# Side-chain changes in a minibinder for speedy protein E4A-like

The target is speedy protein E4A-like from Boreoeutheria, and the sequence used here may represent just one domain of it. The binding site spans several helices and their connecting loops, with hydrophobic patches lying among acidic and basic side chains.

Target sequence: MSCTQSTEPTENWAVEWLLGLKMRLKKQRVSTVLPEHHKVFNRLLEDPVVKRFLAWDKQLRVSDKYLLAMVIAYLSRAGLYPWQYRRIHFFVALYLANDMEEDEEDDEPPKQAILSFLFGKDDAQRPLFDHLRLQFMRCMGWKAWVTLEECEEIQAYDPELWVWGRDRALLA

The binder is a helical miniprotein of 72 residues.

Starting design: MTPEERKKMVEEYRKRQDAKGLTAERKRFEKKHGTEEGFEKFMKKQREKLKKAGYSDEEIKEMIKNSKWPKN

Predicted starting complex, target first:
Amino acid sequence: MSCTQSTEPTENWAVEWLLGLKMRLKKQRVSTVLPEHHKVFNRLLEDPVVKRFLAWDKQLRVSDKYLLAMVIAYLSRAGLYPWQYRRIHFFVALYLANDMEEDEEDDEPPKQAILSFLFGKDDAQRPLFDHLRLQFMRCMGWKAWVTLEECEEIQAYDPELWVWGRDRALLA
Amino acid sequence: MTPEERKKMVEEYRKRQDAKGLTAERKRFEKKHGTEEGFEKFMKKQREKLKKAGYSDEEIKEMIKNSKWPKN
Repeated sequence: MSCTQSTEPTENWAVEWLLGLKMRLKKQRVSTVLPEHHKVFNRLLEDPVVKRFLAWDKQLRVSDKYLLAMVIAYLSRAGLYPWQYRRIHFFVALYLANDMEEDEEDDEPPKQAILSFLFGKDDAQRPLFDHLRLQFMRCMGWKAWVTLEECEEIQAYDPELWVWGRDRALLA
Repeated sequence: MTPEERKKMVEEYRKRQDAKGLTAERKRFEKKHGTEEGFEKFMKKQREKLKKAGYSDEEIKEMIKNSKWPKN
């Protein structure tokens, strides 16, 4: 009996994503993160899969406080209604944040770690993830840059949130 | 909350991070993010992925036409 296989209904999250795009009645691109985006992020932090990923990334190579602040900015820019965000959007946003930070092609370890964590060796899911990544960027208007000032504003909104302690300097 | 109150809140947060020694990674972040160079590299990668996926140069140009670095 396998105890490590994902029990997530993978076809369901793909269908939900596509339906979410079709059901998006009002898309608003914002340059400033709103309280609702912080609420979405906080809800996603409680997701068991997200918790396991963050605990797994002990070296903070993939999910330090700056990359997580970028995730919140991307949730704001994607313009979905708050209820449309699922765990897959957390990981798509985190993938994009790492892609923005890295100089190399898509085979770099941090991005690969996300895909391996989500899908293991199941190659059938990777093309769908790429499609969702593209659609997420389209929703963002391709605005993937995030300034240090914006990251600090995002972090300062709730300075006691535990993820803001994820600083690589503390590991050294 | 007023803009001045928000600005003060951010300044106090930044001072707290400085006092904890949590600012060493700020320079690394600024070198990688929030620069026109970094954004241009990212967009080059995205255009190459779109070409591999079969989009024409004209389709790619239309998709990304509003993805310009802000003029500041």

Every structure and binding outcome here is computed, and none is measured. Each mutant carries one change and is compared with the parent, meaning the best design up to that point.

## Arg26 to Phe

Changing Arg26 to Phe in the binder's second helix is predicted to weaken binding greatly. The arginine lies against target Leu148 and forms a salt bridge with target Glu152. The mutant cannot be placed on the target with confidence, so its contacts are unknown. Phenylalanine cannot pair with a carboxylate, which may account for the setback.

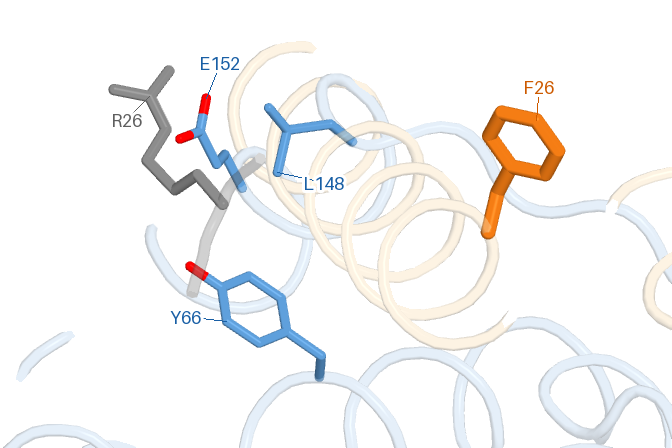
Arg26 to Phe is overlaid on the parent's pose near target Tyr66, Leu148 and Glu152, with the old side chain gray, the new one orange and target residues blue. Only one of the repeated predictions is pictured each time, with dashes for its possible hydrogen bonds; the text counts only contacts that most of the models share.

## Lys49 to Trp

With Trp replacing Lys49 in helix 3, the binder is far less likely to bind, by the model. The lysine pairs with target Asp99, despite the positive charges of target Lys111 and Arg133 nearby. The mutant has no reliable pose. Losing the salt bridge and accommodating a bulky indole are both plausible costs.

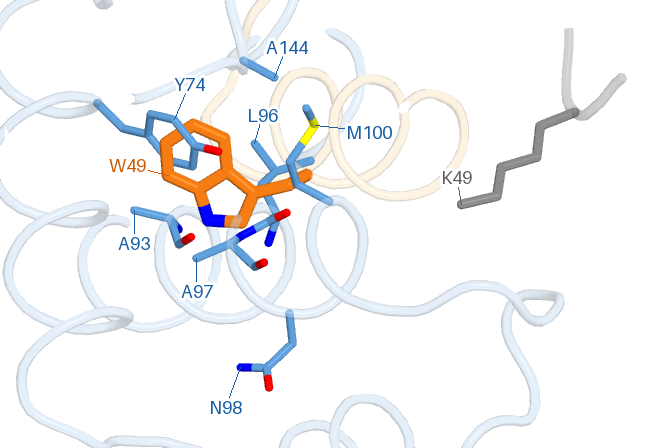
Lys49 to Trp is overlaid on the parent's pose, with target residues including Tyr74, Leu96, Asn98 and Met100.

## Ser67 to Ala

The Ser67 to Ala mutant comes out ahead in the prediction. This position, in the loop after helix 4, rests against target Trp142 both before and after the change. The contacts alone do not explain the gain, though a methyl group may suit the indole surface better than a hydroxyl does. Ala67 is carried forward in the new parent.

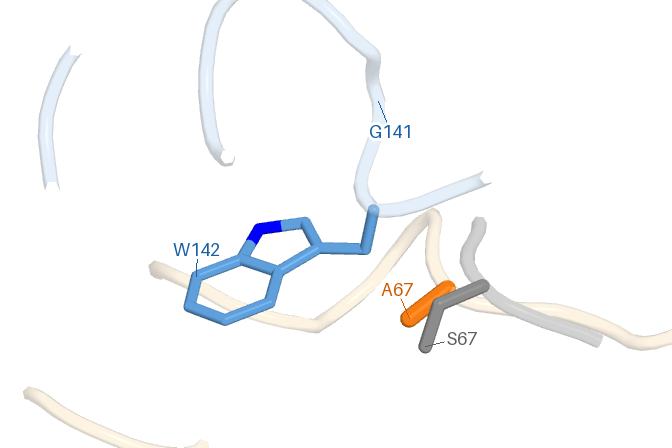
Ser67 to Ala is shown beside target Gly141 and Trp142.

## Phe29 to Tyr

The calculation disfavors Phe29 to Tyr in helix 2. The phenyl ring sits among target Tyr66, Met70, Leu148 and Cys151. Tyrosine keeps these neighbors, reaches target Val146 and hydrogen-bonds to its backbone. That bond may not repay the cost of burying a hydroxyl in a largely nonpolar pocket. Binder Lys20 also loses its salt bridge to target Asp167, although binder Arg28 gains one to target Asp64.

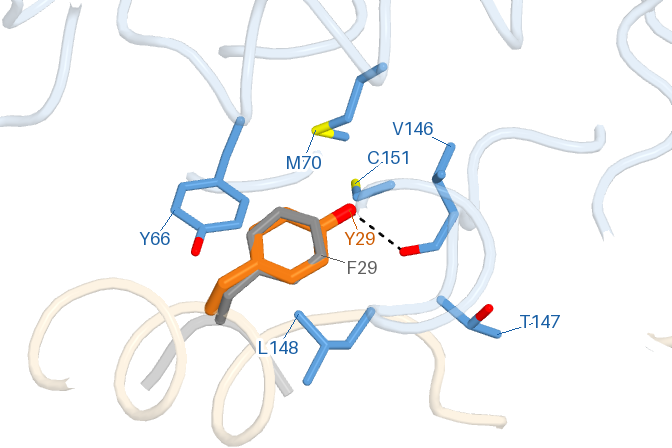
Phe29 to Tyr is shown among target Tyr66, Met70, Val146, Thr147, Leu148 and Cys151.

## Tyr13 to Lys

Replacing Tyr13 with Lys in helix 1 puts the mutant far behind in the prediction. The tyrosine covers target Glu152, Gln155, Ala156 and Pro159 and hydrogen-bonds to Gln155, whereas lysine finds no lasting partner. Binder Gln17 and Lys20 also lose their respective bonds to target Lys65 and Asp167. The broad ring appears to anchor this stretch of helix in a way that a flexible, charged chain cannot.

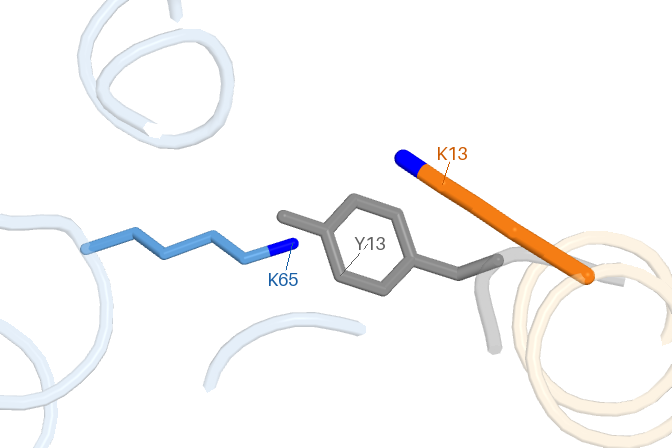
Tyr13 to Lys is shown with target Lys65, with the parent overlaid on the mutant's pose.

## Phe42 to Leu

Phe42 to Leu, in helix 3, is predicted to weaken binding sharply. Phenylalanine spans target Asp99, Met100, Met137 and Ala144, while leucine reaches only Asp99 and Met100. Being hydrophobic is apparently insufficient here: the pocket seems to need the ring's length and flat shape to engage both sides.

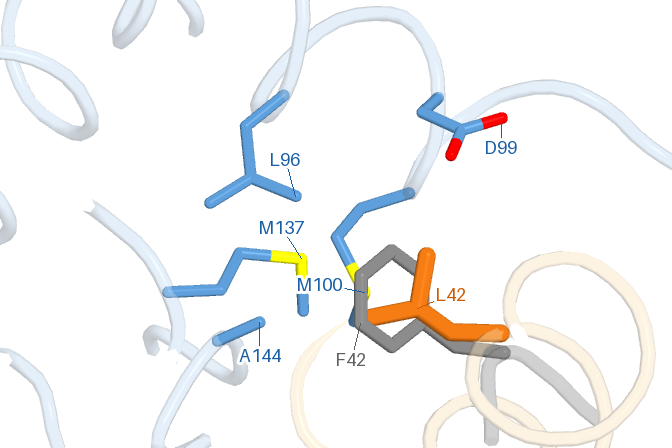
Phe42 to Leu is shown among target Leu96, Asp99, Met100, Met137 and Ala144.

## Arg26 to Val

Valine in place of Arg26 is strongly disfavored by the calculation. It still touches target Leu148, but the salt bridge to target Glu152 is gone, and binder Arg14 loses contact with that glutamate too. A new salt bridge from binder Arg6 to target Glu153 does not compensate. This suggests that nonpolar contact with Leu148 is only part of what position 26 supplies.

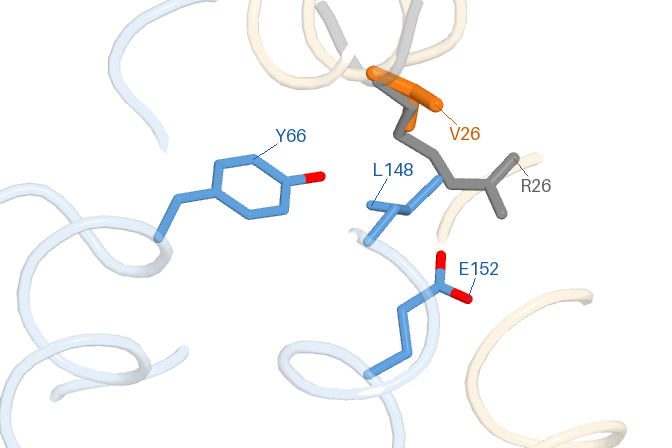
Arg26 to Val is shown with target Tyr66, Leu148 and Glu152.

## Arg26 to His

The Arg26 to His mutant is much less likely to bind, by the model. Histidine keeps the contact with target Leu148 and lies against target Tyr66, hydrogen-bonding to it. Being shorter than arginine and mostly uncharged at neutral pH, it makes no salt bridge to target Glu152. Phe, Val and His all lack arginine's combination of reach and positive charge, the likeliest reason for their shared outcome.

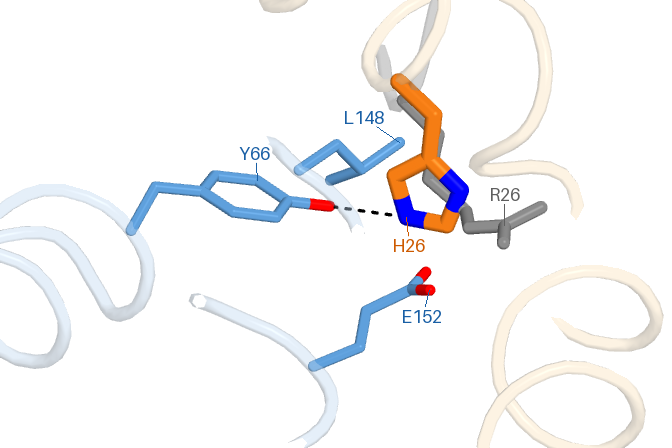
Arg26 to His is shown near target Tyr66, Leu148 and Glu152.

## Trp69 to Ile

Changing Trp69 to Ile in the C-terminal loop is predicted to weaken binding. The binder's tryptophan leans on target Trp145, which isoleucine only grazes. A compact, branched side chain probably offers too little surface to replace this contact between rings. Elsewhere a salt bridge from binder Arg28 to target Glu101 is lost, while one forms from binder Lys41 to target Asp103.

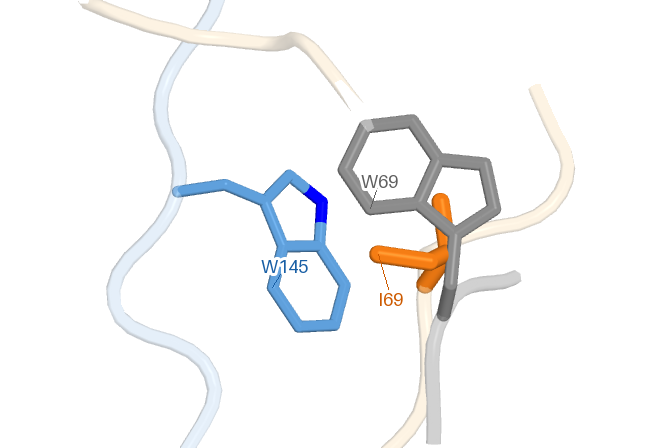
Trp69 to Ile is shown beside target Trp145.

## Arg28 to His

Arg28 to His, in helix 2, comes out behind in the prediction. Arginine forms a salt bridge with target Glu101 while sitting close to the like charge of target Arg168. Histidine touches Glu101 and target Leu170 and hydrogen-bonds to Arg168. Although this looks like relief of a repulsion, the lost salt bridge may matter more. Neighboring contacts also go, including that of binder Leu22 with Leu170.

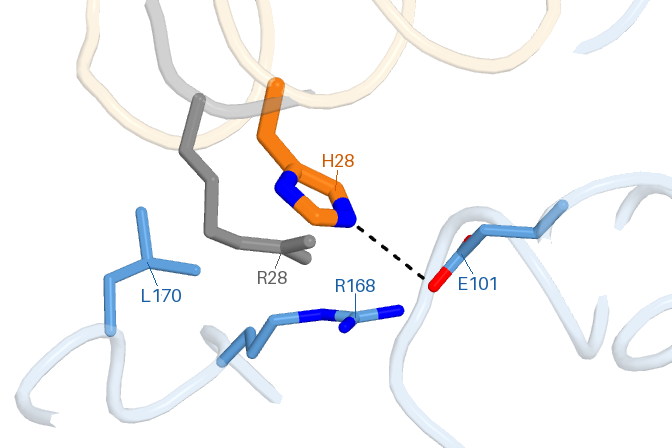
Arg28 to His is shown with target Glu101, Arg168 and Leu170.

## Phe39 to Asn

With Asn replacing Phe39 in helix 3, the model rates binding as less likely. Both residues touch target Trp145, so the identity of the partner does not explain the difference. A small polar amide presumably covers the indole less effectively than an aromatic ring. Farther away, binder Tyr13 and Arg14 lose contact with target Glu152.

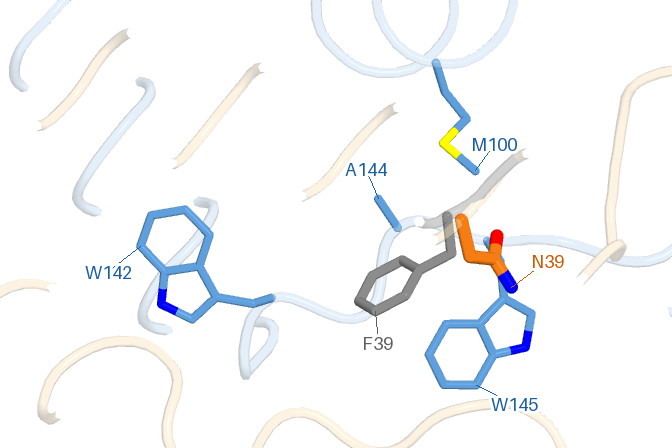
Phe39 to Asn is shown near target Met100, Trp142, Ala144 and Trp145.

## Glu25 to Lys

The calculation strongly disfavors Glu25 to Lys in helix 2. Glutamate touches target Tyr66 and Ala169, uncomfortably near the negative charge of target Asp64. Lysine keeps Tyr66 and forms salt bridges with Asp64 and target Glu101, but leaves Ala169 and sits near target Arg168. Meanwhile binder His33 loses its hydrogen bond to Glu101, and binder Leu22 loses target Leu170. The charge reversal may disturb the surrounding network more than its new pairings help.

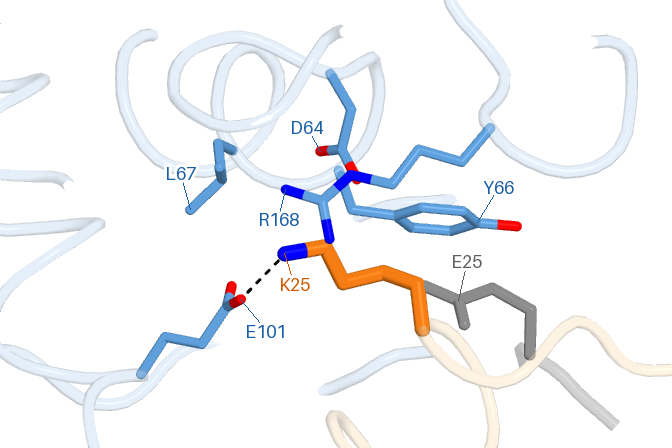
Glu25 to Lys is shown near target Asp64, Tyr66, Glu101 and Arg168, with the parent overlaid on the mutant's pose.

## Leu22 to Lys

Leu22 to Lys, early in helix 2, is predicted to weaken binding. Leucine makes a hydrophobic contact with target Leu170, whereas lysine settles on no target residue. Helix 1 gains packing toward its N-terminus, but the bonds from binder Gln17 to target Lys65 and binder Lys20 to target Asp167 disappear. The leucine pairing probably helps hold this corner in place.

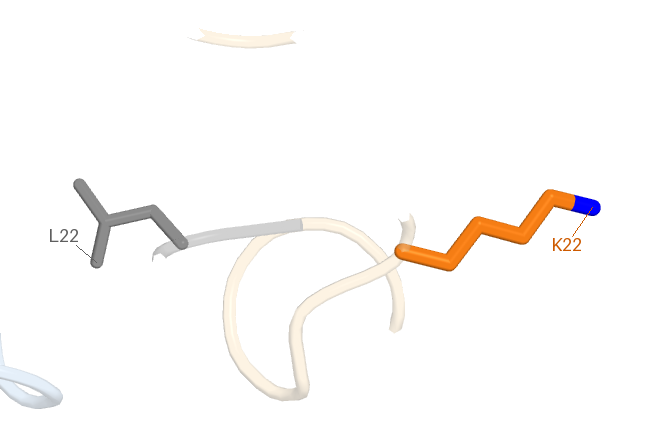
Leu22 to Lys is shown with the parent overlaid on the mutant's pose and no target residue near enough to draw.

## Met63 to Leu

Substituting Leu for Met63 in helix 4 is predicted to strengthen binding. The side-chain contact moves from target Leu134 to target Arg138, while the backbone hydrogen bond to target Trp142 remains. Binder Gly34 gains a backbone hydrogen bond with target Val146, and binder Tyr55 loses touch with Leu134. The less flexible leucine may seat the helix better, though the contacts leave the cause open. Leu63 joins Ala67 in the parent.

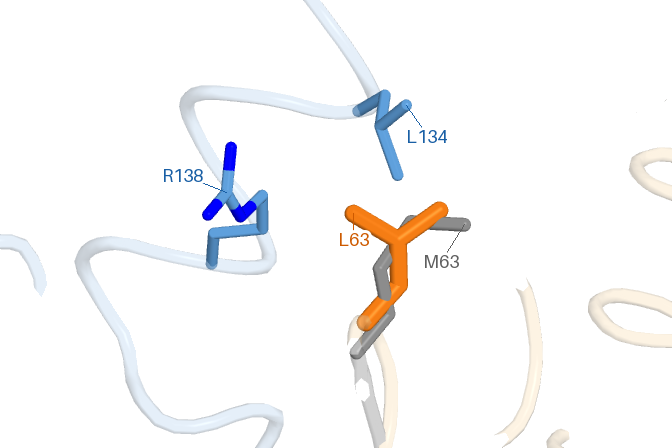
Met63 to Leu is shown with target Leu134 and Arg138.

## Lys68 to Ile

Lys68 to Ile leaves predicted binding essentially unchanged. Either side chain at this loop position merely brushes target Trp145, so swapping a charge for a hydrophobic group probably has little to act on. The parent keeps Lys68.

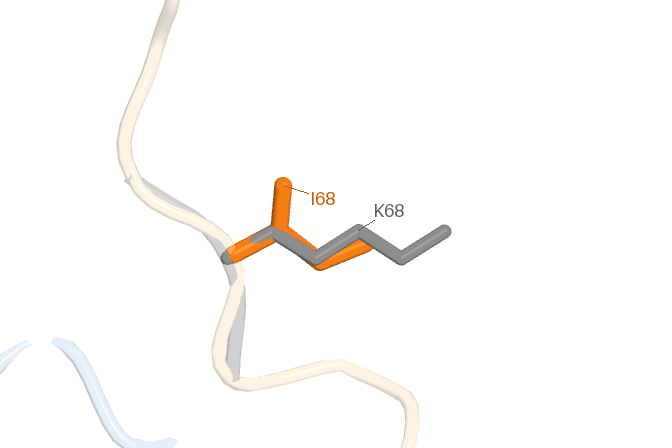
Lys68 to Ile is shown with no target residue near enough to draw.

## His33 to Leu

The His33 to Leu mutant falls behind in the prediction. From the loop after helix 2, histidine nestles against target Met70, Met100 and Glu101 and hydrogen-bonds to Glu101. Leucine preserves the packing but cannot make that bond. This spot, where methionines meet a carboxylate, appears to suit a side chain that offers both a flat surface and a hydrogen-bond donor.

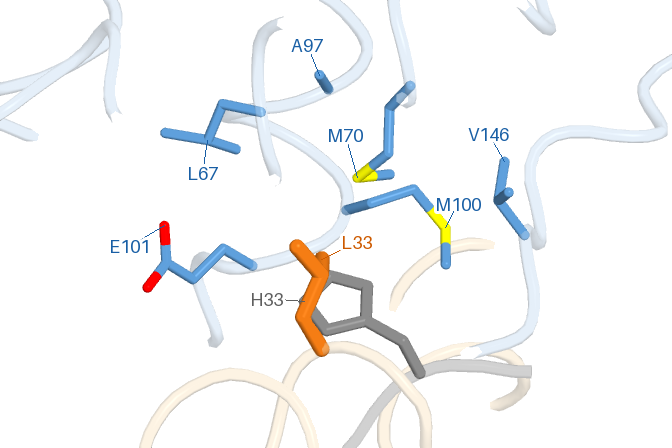
His33 to Leu is shown with target residues including Met70, Met100, Glu101 and Val146.

## Lys45 to Arg

Changing Lys45 to Arg in helix 3 makes binding far less likely, by the model. Lysine forms a salt bridge with target Asp99 and hydrogen-bonds to the backbones of Asp99 and target Glu102. Arginine keeps the Asp99 interactions but loses Glu102, and the bond between binder Gly34 and target Val146 also goes. Both residues sit near target Lys111. With the charge conserved, geometry is the likely issue: a compact ammonium group may fit where a broad guanidinium does not.

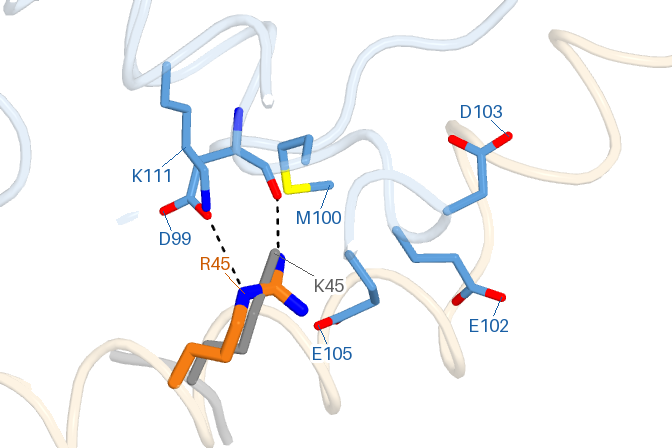
Lys45 to Arg is shown with target residues including Asp99, Glu102 and Lys111.

## Phe39 to Tyr

Phe39 to Tyr comes out about level with the parent in the prediction. Tyrosine retains the contact with target Trp145, adds one with target Trp142 and hydrogen-bonds to the Trp142 backbone. Possibly offsetting this, the bond between binder Gly34 and target Val146 is lost, and binder Glu48 sits near the like charge of target Glu105. Taken with the Asn mutant, this suggests that the aromatic ring matters most. Phe39 stays.

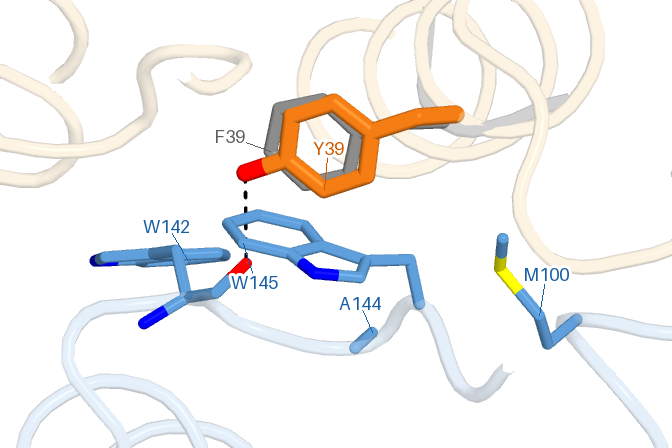
Phe39 to Tyr is shown near target Met100, Trp142, Ala144 and Trp145.

## The resulting design

The best design carries Ser67 to Ala and Met63 to Leu. It comes out far ahead of the starting design in the prediction, and its interface is modelled with confidence.

Final design: MTPEERKKMVEEYRKRQDAKGLTAERKRFEKKHGTEEGFEKFMKKQREKLKKAGYSDEEIKELIKNAKWPKN

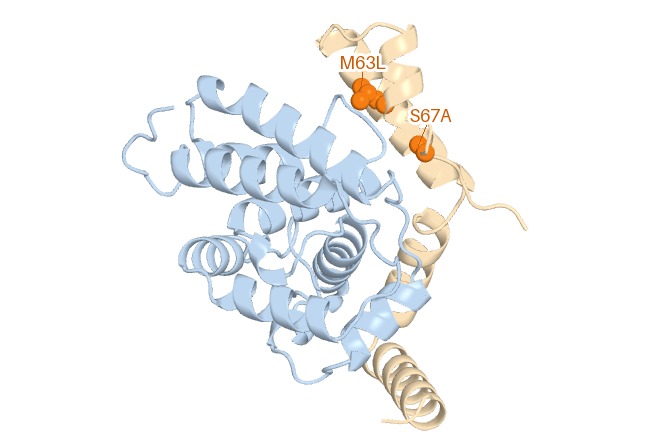
The final complex is shown with the target pale blue, the binder pale orange and the changed side chains, Leu63 and Ala67, as orange spheres.

## What this target wants from a binder

The predictions favor aromatic anchors matched to their surroundings. On the binder, these are Tyr13 over target Gln155, Ala156 and Pro159, Phe29 in the pocket around target Tyr66 and Met70, and Phe42 between target Met100 and Met137. Target Trp145 is best served by Trp69 and by Phe or Tyr at binder position 39. Among the binder's aliphatic residues, the calculation prefers Leu22 against target Leu170, Leu63 against target Arg138 and Ala67 against target Trp142. Position 68 accepts either Lys or Ile.

The favored polar contacts are just as specific. Binder Arg26 pairs with target Glu152, binder Arg28 and His33 engage target Glu101, and binder Lys45 and Lys49 converge on target Asp99.

The predictions argue against shrinking the aromatic anchors, putting lysine on the packing positions 13 and 22, removing the charges that meet the target's acids, or reversing the charge of Glu25. Even Phe29 to Tyr and Lys45 to Arg are disfavored, so chemical similarity is no guarantee. A new hydrogen bond or salt bridge is best judged together with the packing and pairing it displaces.